The starting design was a nanobody modelled against a Pseudomonadota protein annotated as containing a type I restriction enzyme R protein N-terminal domain. Structures and binding outcomes alike were computational estimates, and none was measured.

Target: MSESIGGTLNSVTTQQQEPEPAIALVRLLQQHRFDLSTEKHLQAEIEDVLLKAGITFEREKRLSAGDIPDFLVAGGVVVECKIRDKSRKIEVFKQLQRYAQHPSVSAIVLASNMAMGLPPDINGKPVYAASLSRGWI

Starting nanobody: QVKLEESGGGLVQAGGSLRLSCAASGRTDSIFKMGWFRQTPGKERELVAAIGVTGGYIHYADSVKGRFTISRDNAKSTVYLQMNSLKPEDTAVYYCAAYGGPGGYDYWGPGTQVTVSS

A model of the two together, with the target as the first chain:
């Protein structure tokens, strides 16, 4: 009866079906389409998605000189927004490397329409690409 | 499941102003943004302005930027379009629309006529 499997009653927590916060965030963002005309418009729409989902975050929190992620989501997940052809890929990567050095950062999500390869982690912090699609304006 | 109803249209002389309202009712918790579109006979419906659920996202068509202002009152589930410095080419049926799913703007009002006389 219980799907305890290892375990327990219903073992709701033992099903381990809940994704990590960063993975859940990637999936949430990828359920939406965005205005990709400017980073300002993209950031505003991402903010709306996070607020409507009840997700706690800070906008542009200064982690140190020059390290100001677009979003720092509760639990230490950085969300950094980039639009193809507005930033060089190497500079984006260097920026993520700097964020990964901070103890308060636990994971990094690059929310972007850039075709950019990312390593699976930087400084022990997982790194995810949330590939964004253009939506209705 | 979402019903939209526009009001505030009418006849106005060039240079004048109108304020359109769009009241949303029903399952409004599913809406991520709302917009105003307009259509003249024989032409495709065009976006005029859009506003996100918190009011932080705002977009204007180039033809109305600086003259029109979109805003919202979340307590009343209502979106407004303040139209200033109206021109004869602003004459159209104006539609309120709500963006609630991956297919884009899924909900539409019946429209309200705006006529700008020269």
């Amino acid at each position: 009866m219980s799907e305890s499997i290892g375990g327990t009653l219903n073992s709701v927590t033992t099903q381990q079906q809940e994704p990590e916060p960063a993975i859940a965030l990637v999936r949430l963002l990828q359920q939406h389409r965005f205005d990709l005309s400017t980073e300002k418009h993209l950031q505003a729409e991402i903010e709306d998605v996070l607020l409507k989902a009840g997700i706690t975050f800070e906008r542009e929190k200064r982690l140190s000189a020059g390290d100001i992620p677009d979003f720092l989501v509760a639990g230490g997940v950085v969300v950094e927004c980039k639009i193809r052809d507005k930033s060089r890929k190497i500079e984006v990567f260097k920026q993520l490397q700097r964020y990964a050095q901070h103890p308060s950062v636990s994971a990094i999500v690059l929310a972007s329409n850039m075709a950019m390869g990312l390593p699976p982690d930087i400084n022990g912090k997982p790194v995810y690409a949330a590939s964004l699609s253009r939506g209705w304006i | 499941q979402v019903k939209l109803e526009e009001s505030g249209g009418g006849l106005v002389q060039a240079g004048g102003s109108l304020r359109l309202s769009c009241a949303a009712s029903g399952r409004t918790d599913s809406i991520f943004k709302m917009g105003w579109f307009r259509q003249t006979p024989g032409k495709e419906r065009e976006l005029v302005a859009a506003i996100g659920v918190t009011g932080g996202y705002i977009h204007y068509a180039d033809s109305v930027k600086g003259r029109f202002t979109i805003s919202r009152d979340n307590a009343k589930s209502t979106v407004y379009l303040q139209m200033n410095s109206l021109k004869p080419e602003d004459t159209a049926v104006y539609y309120c629309a709500a963006y609630g799913g991956p297919g884009g703007y899924d909900y539409w009002g019946p429209g309200t006529q705006v006529t700008v006389s020269s």

Numbering runs sequentially along each chain, without an antibody scheme. The nanobody's CDR1 and CDR2 lay along a helical stretch of the target, from His41 to Lys52. Binder Lys33 formed a salt bridge with target Glu45, Val53 and Thr54 met Asp48, and Tyr57 reached Asp35. Nearby, CDR3 residues Tyr99 and Tyr105, with framework Leu47, gathered around the target's terminal Trp136 and Ile137.

The first design, G103T, replaced a CDR3 glycine that grazed target Trp136. Predicted affinity was essentially unchanged. Thr103 made a backbone hydrogen bond to Trp136 while binder Val53 lost one to Asp48, perhaps an even trade. The starting design remained the parent sequence.

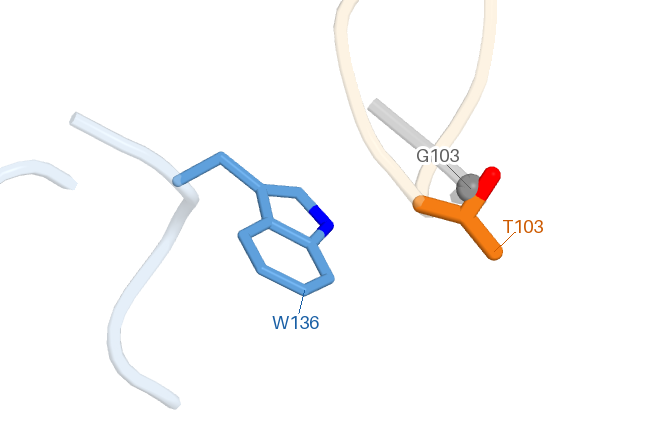
G103T beside target Trp136, with the old side chain gray, the new one orange and target residues blue. Here and below, any dashes link polar atoms that lie close in one sampled model; the text follows the consensus of the predictions, so the two can differ.

V53K changed a CDR2 valine that rested against target Asp48 and hydrogen-bonded to it through the backbone. The predicted effect was strongly negative, and valine stayed. The complex could not be modelled reliably, so no new contacts could be read. Lysine might seem a natural partner for aspartate, but this spot may have suited only a compact side chain.

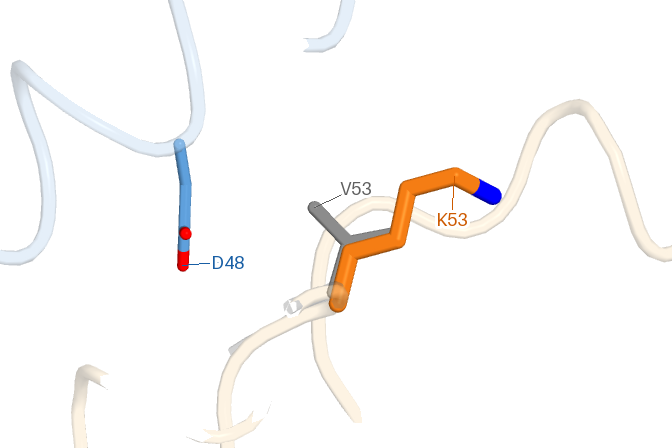
V53K near target Asp48.

In CDR1, D29E lengthened a residue whose backbone hydrogen-bonded to target Lys52. The calculation had no real preference, and the parent sequence stood. Glu29 kept the same bond, as one might expect of a main-chain contact.

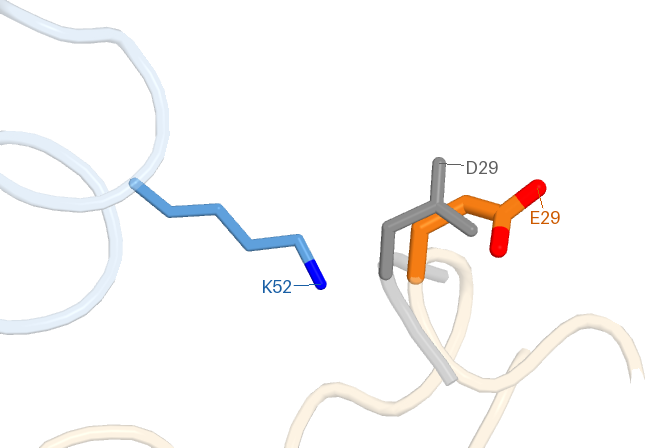
D29E near target Lys52.

Y99R removed a CDR3 ring that lay against target Trp136. Predicted binding stayed about level, so tyrosine was retained. Arg99 made only glancing contact with target Glu45, suggesting that the ring contributed little in this parent sequence.

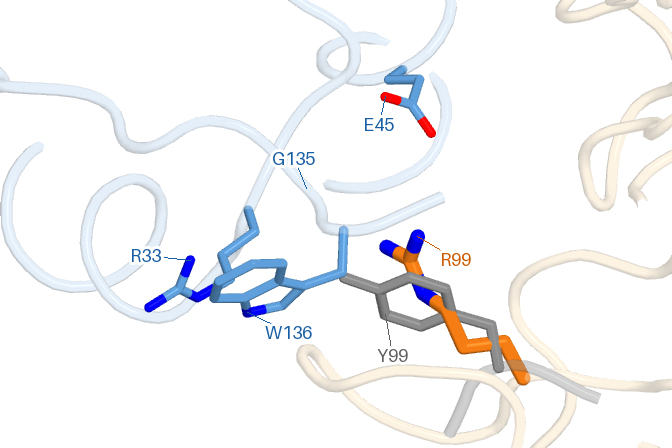
Y99R among target Arg33, Glu45 and Trp136.

T54P replaced the CDR2 threonine that hydrogen-bonded to target Asp48 and leaned on both Asp48 and Leu51. Predicted affinity decreased sharply, and the design was dropped. Proline still touched both residues, but the hydrogen bond vanished, the nanobody shifted, and neighboring Val53 lost its hold on Asp48. With neither a hydroxyl nor a backbone NH, proline probably could not satisfy the carboxylate, and it may also have distorted the loop.

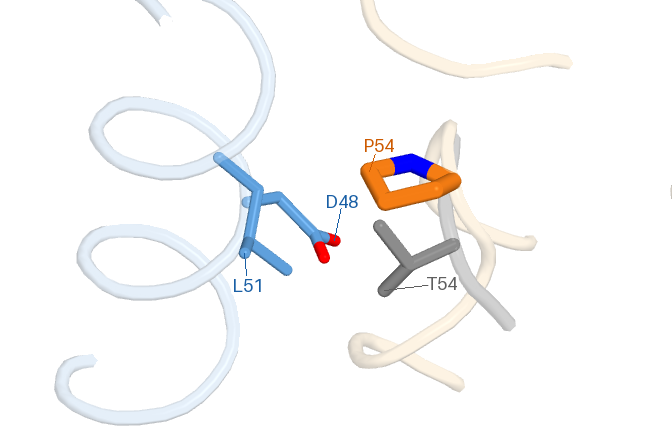
T54P with target Asp48 and Leu51.

The next design combined S30D in CDR1 with G104P in CDR3, where the old residues had brushed target Lys52 and Trp136, respectively. It was predicted to bind better and became the parent sequence. Asp30 still only brushed Lys52, and Pro104 had no consistent partner. Elsewhere, binder His59 gained a hydrogen bond to Asp35 and contact with His41, while Ile31 lost its backbone bond to Lys52. Charge complementarity or a stiffer CDR3 could have helped, but neither replacement was tested alone.

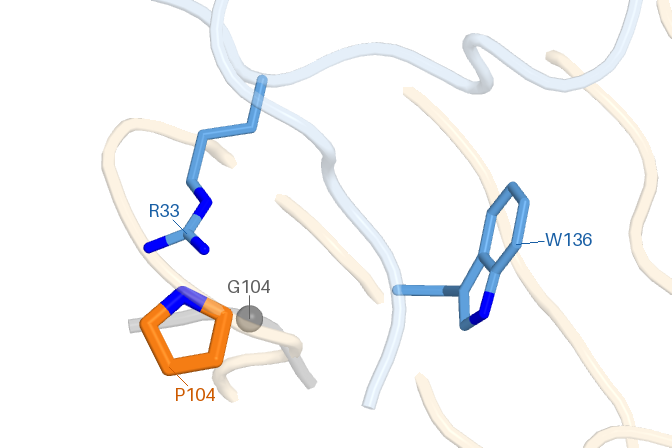
G104P near target Arg33 and Trp136.

P102L exchanged a CDR3 proline that only skimmed target Gln31. Predicted affinity increased, and leucine was carried forward. Leu102 lay across Gln31, His32 and Arg33. Binder Phe32 moved from Lys52 toward Glu45 and Asp48, Ile31 regained its bond to Lys52, and His59 lost its bond to Asp35. The added contact may have helped, as may freeing the loop from proline's constraint.

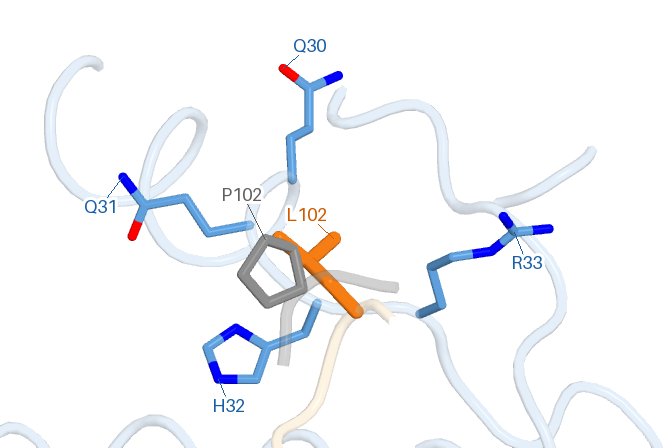
P102L beside target Gln31, His32 and Arg33.

Y105D put a small acid in place of the CDR3 tyrosine that sat against target Trp136 and Ile137. The calculation favored it, making this the new parent sequence. Asp105 itself had just a faint contact with Arg33, but binder Lys33, Phe37 and Ala50 now closed against Trp136. Removing the bulky ring plausibly let the tryptophan settle against the nanobody's body. That apparently outweighed losing the Lys33 bond to the Trp136 backbone, the Val53 bond to Asp48 and the Thr54 contact with Leu51.

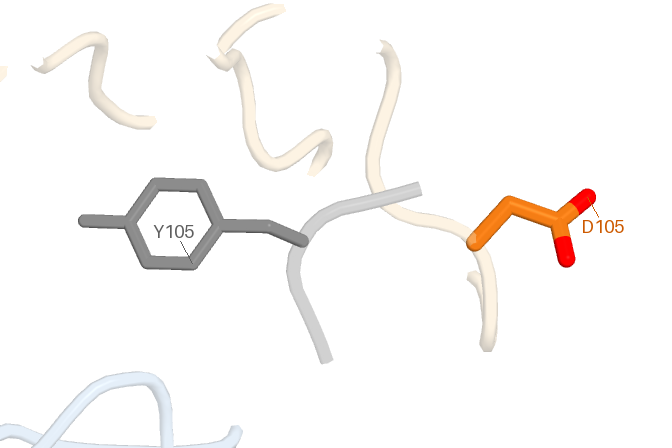
Y105D with the old binder laid onto the new pose, where no target residue is close enough to be drawn.

L102T altered a leucine that by now only grazed target Gln31 and His32. The predicted effect was neutral, and leucine was kept. Thr102 found no stable partner, and binder His59 lost a hydrogen bond to His41. Since threonine served about as well, the earlier gain here may have owed more to removing proline than to leucine's contacts.

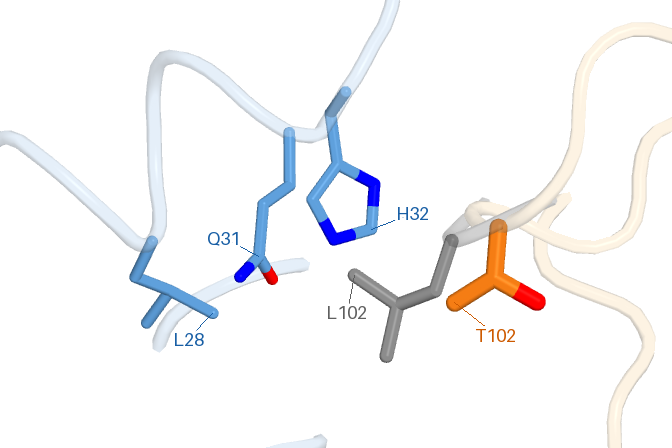
L102T near target Leu28, Gln31 and His32.

Another design paired T54S with Y99R. Binder Thr54 had touched and hydrogen-bonded to target Asp48, while Tyr99 now lay against Arg33 and Trp136 and bonded to the Arg33 backbone. Predicted affinity was lower, and neither replacement was adopted. Ser54 kept the hydrogen bond but lost the close fit. Arg99 still met Trp136, but brought positive charge close to target Arg33, whose salt bridge with binder Asp106 disappeared. Repulsion could explain why a replacement tolerated in the earlier arrangement fared differently here, though the serine may have shared responsibility.

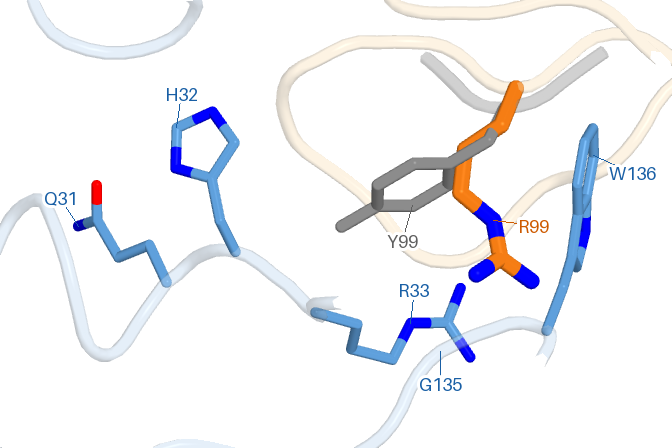
Y99R near target His32, Arg33 and Trp136.

G101N added a side chain to a CDR3 glycine whose backbone hydrogen-bonded to target His32. This design was predicted to bind worse and was set aside. Asn101 both touched and bonded to His32, and Val53 recovered its bond to Asp48, but binder Ile58 and His59 lost their hydrogen bonds to the His41 and Asp35 patch. Accommodating the side chain may have tilted the nanobody away from those partners.

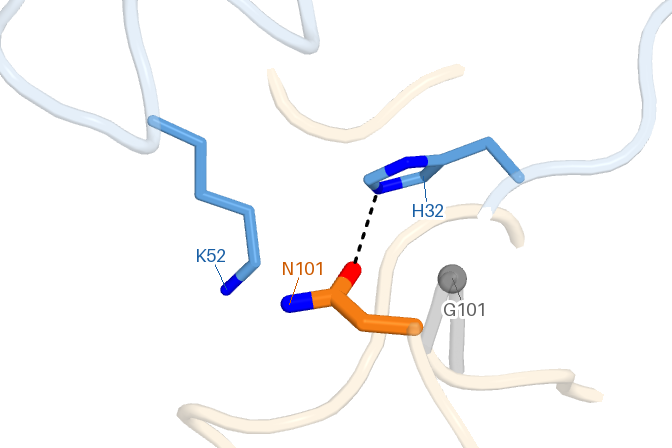
G101N with target His32 and Lys52.

L102I and P104S came together, at CDR3 positions lightly touching target Gln31 and His32, and Arg33, respectively. Predicted affinity hardly moved, leaving the parent sequence in place. Ile102 sat more firmly on Gln31 and His32, Ser104 made a backbone bond to Arg33, and Tyr99 bonded to His32. Losing the Gly101 bond to His32 and the binder Phe32 contact with Glu45 may have offset these gains.

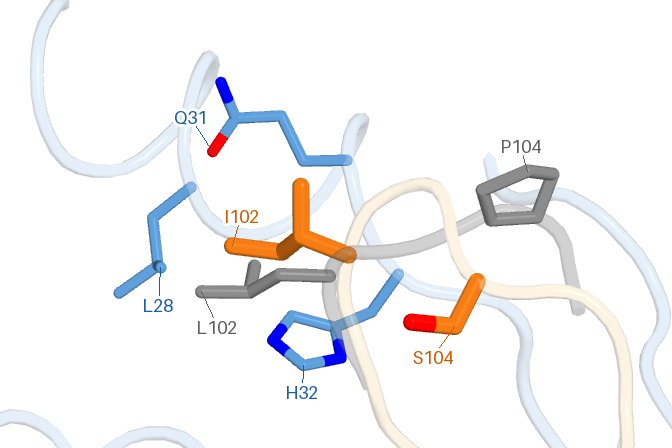
L102I and P104S, with target Leu28, Gln31 and His32.

L102Y was combined with D106I. Leu102 had been marginal against target Gln31 and His32, whereas Asp106 formed the salt bridge to Arg33 and both contacted and hydrogen-bonded to Trp136. The pair was disfavored by the calculation and discarded. Tyr102 rested on Gln31 and His32, and Ile106 still touched Trp136, but both polar links were gone, along with the Tyr99 bond to Arg33. Given the earlier tolerance at position 102, losing the aspartate was the likelier cause, although it was not isolated.

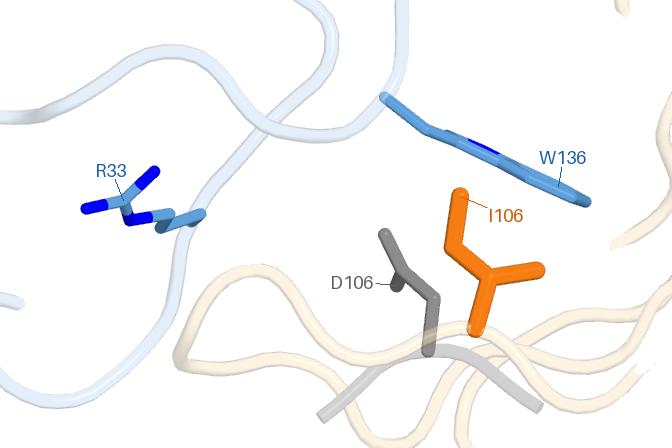
D106I beside target Arg33 and Trp136.

Y57V shortened the CDR2 tyrosine that spanned target Asp35, His41, Ala44 and Glu45 and hydrogen-bonded to Asp35. Predicted affinity was far lower, so tyrosine stayed. Valine reached only Ala44 and Glu45, and binder Ile58 and His59 lost their hydrogen bonds to His41 and Asp35. The ring and its hydroxyl seemed to organize this whole patch.

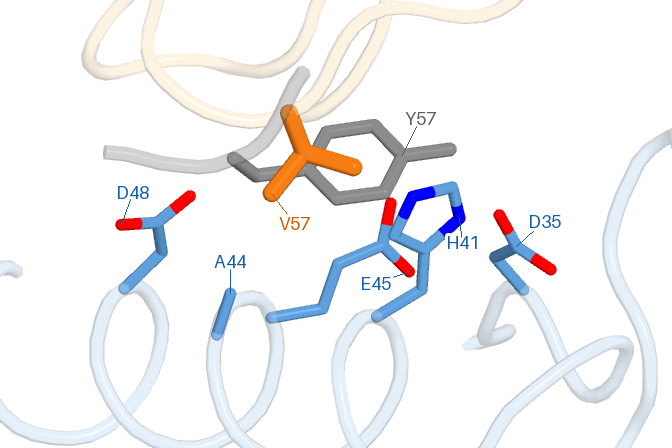
Y57V among target Asp35, His41, Ala44 and Glu45.

F32V trimmed the CDR1 phenylalanine nestled among target His32, Glu45, Asp48 and Val49. The predicted effect was negative, and phenylalanine was retained. Val32 touched only Lys52, presumably being too short to fill the space between the target's loop and helix.

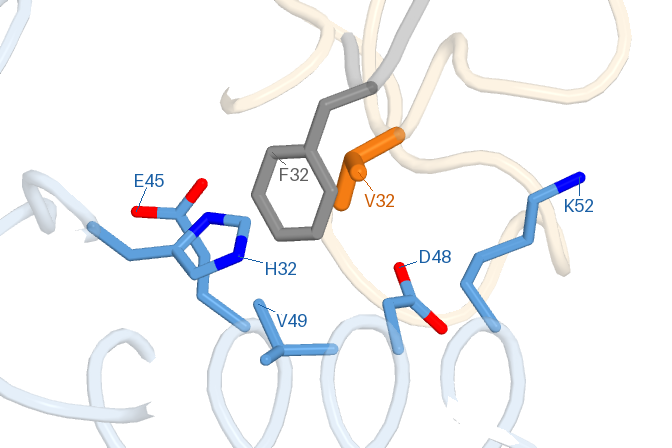
F32V with target His32, Glu45, Asp48, Val49 and Lys52.

The best design overall carried S30D, P102L, G104P and Y105D. It was predicted to bind far better than the start, with a confidently modelled interface.

Final nanobody: QVKLEESGGGLVQAGGSLRLSCAASGRTDDIFKMGWFRQTPGKERELVAAIGVTGGYIHYADSVKGRFTISRDNAKSTVYLQMNSLKPEDTAVYYCAAYGGLGPDDYWGPGTQVTVSS

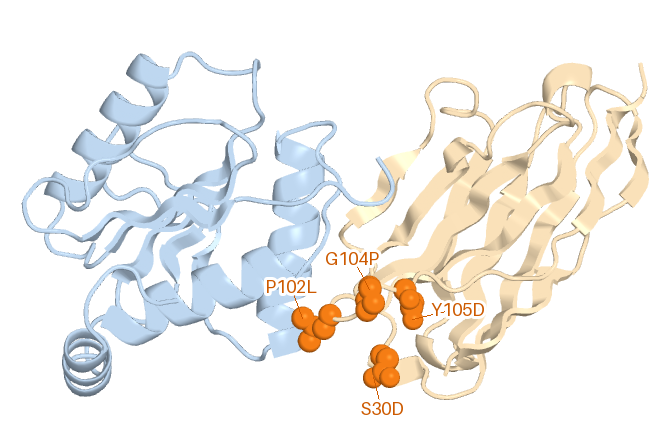
The final complex, with the target pale blue, the binder pale orange and side chains differing from the start as orange spheres.

For this target, the predictions favor aromatic residues at binder positions 32 and 57, with Tyr57 and His59 hydrogen-bonding to the Asp35 and His41 patch. Target Asp48 appears to suit a compact Val53 and a hydrogen-bond donor such as Thr54, while Glu45 pairs with binder Lys33. Target Trp136 seems to need room against Phe37, Leu47 and Ala50, which favors a small residue such as aspartate at 105. Target Arg33 is matched by Asp106 and Tyr99, and glycine is preferred at 101. Positions 29, 102 and 103 look more forgiving. The calculations argue against lysine at 53, proline at 54 or 102, shrinking the rings at 32 and 57, and, less certainly, placing positive charge near Arg33 or removing its acidic partner.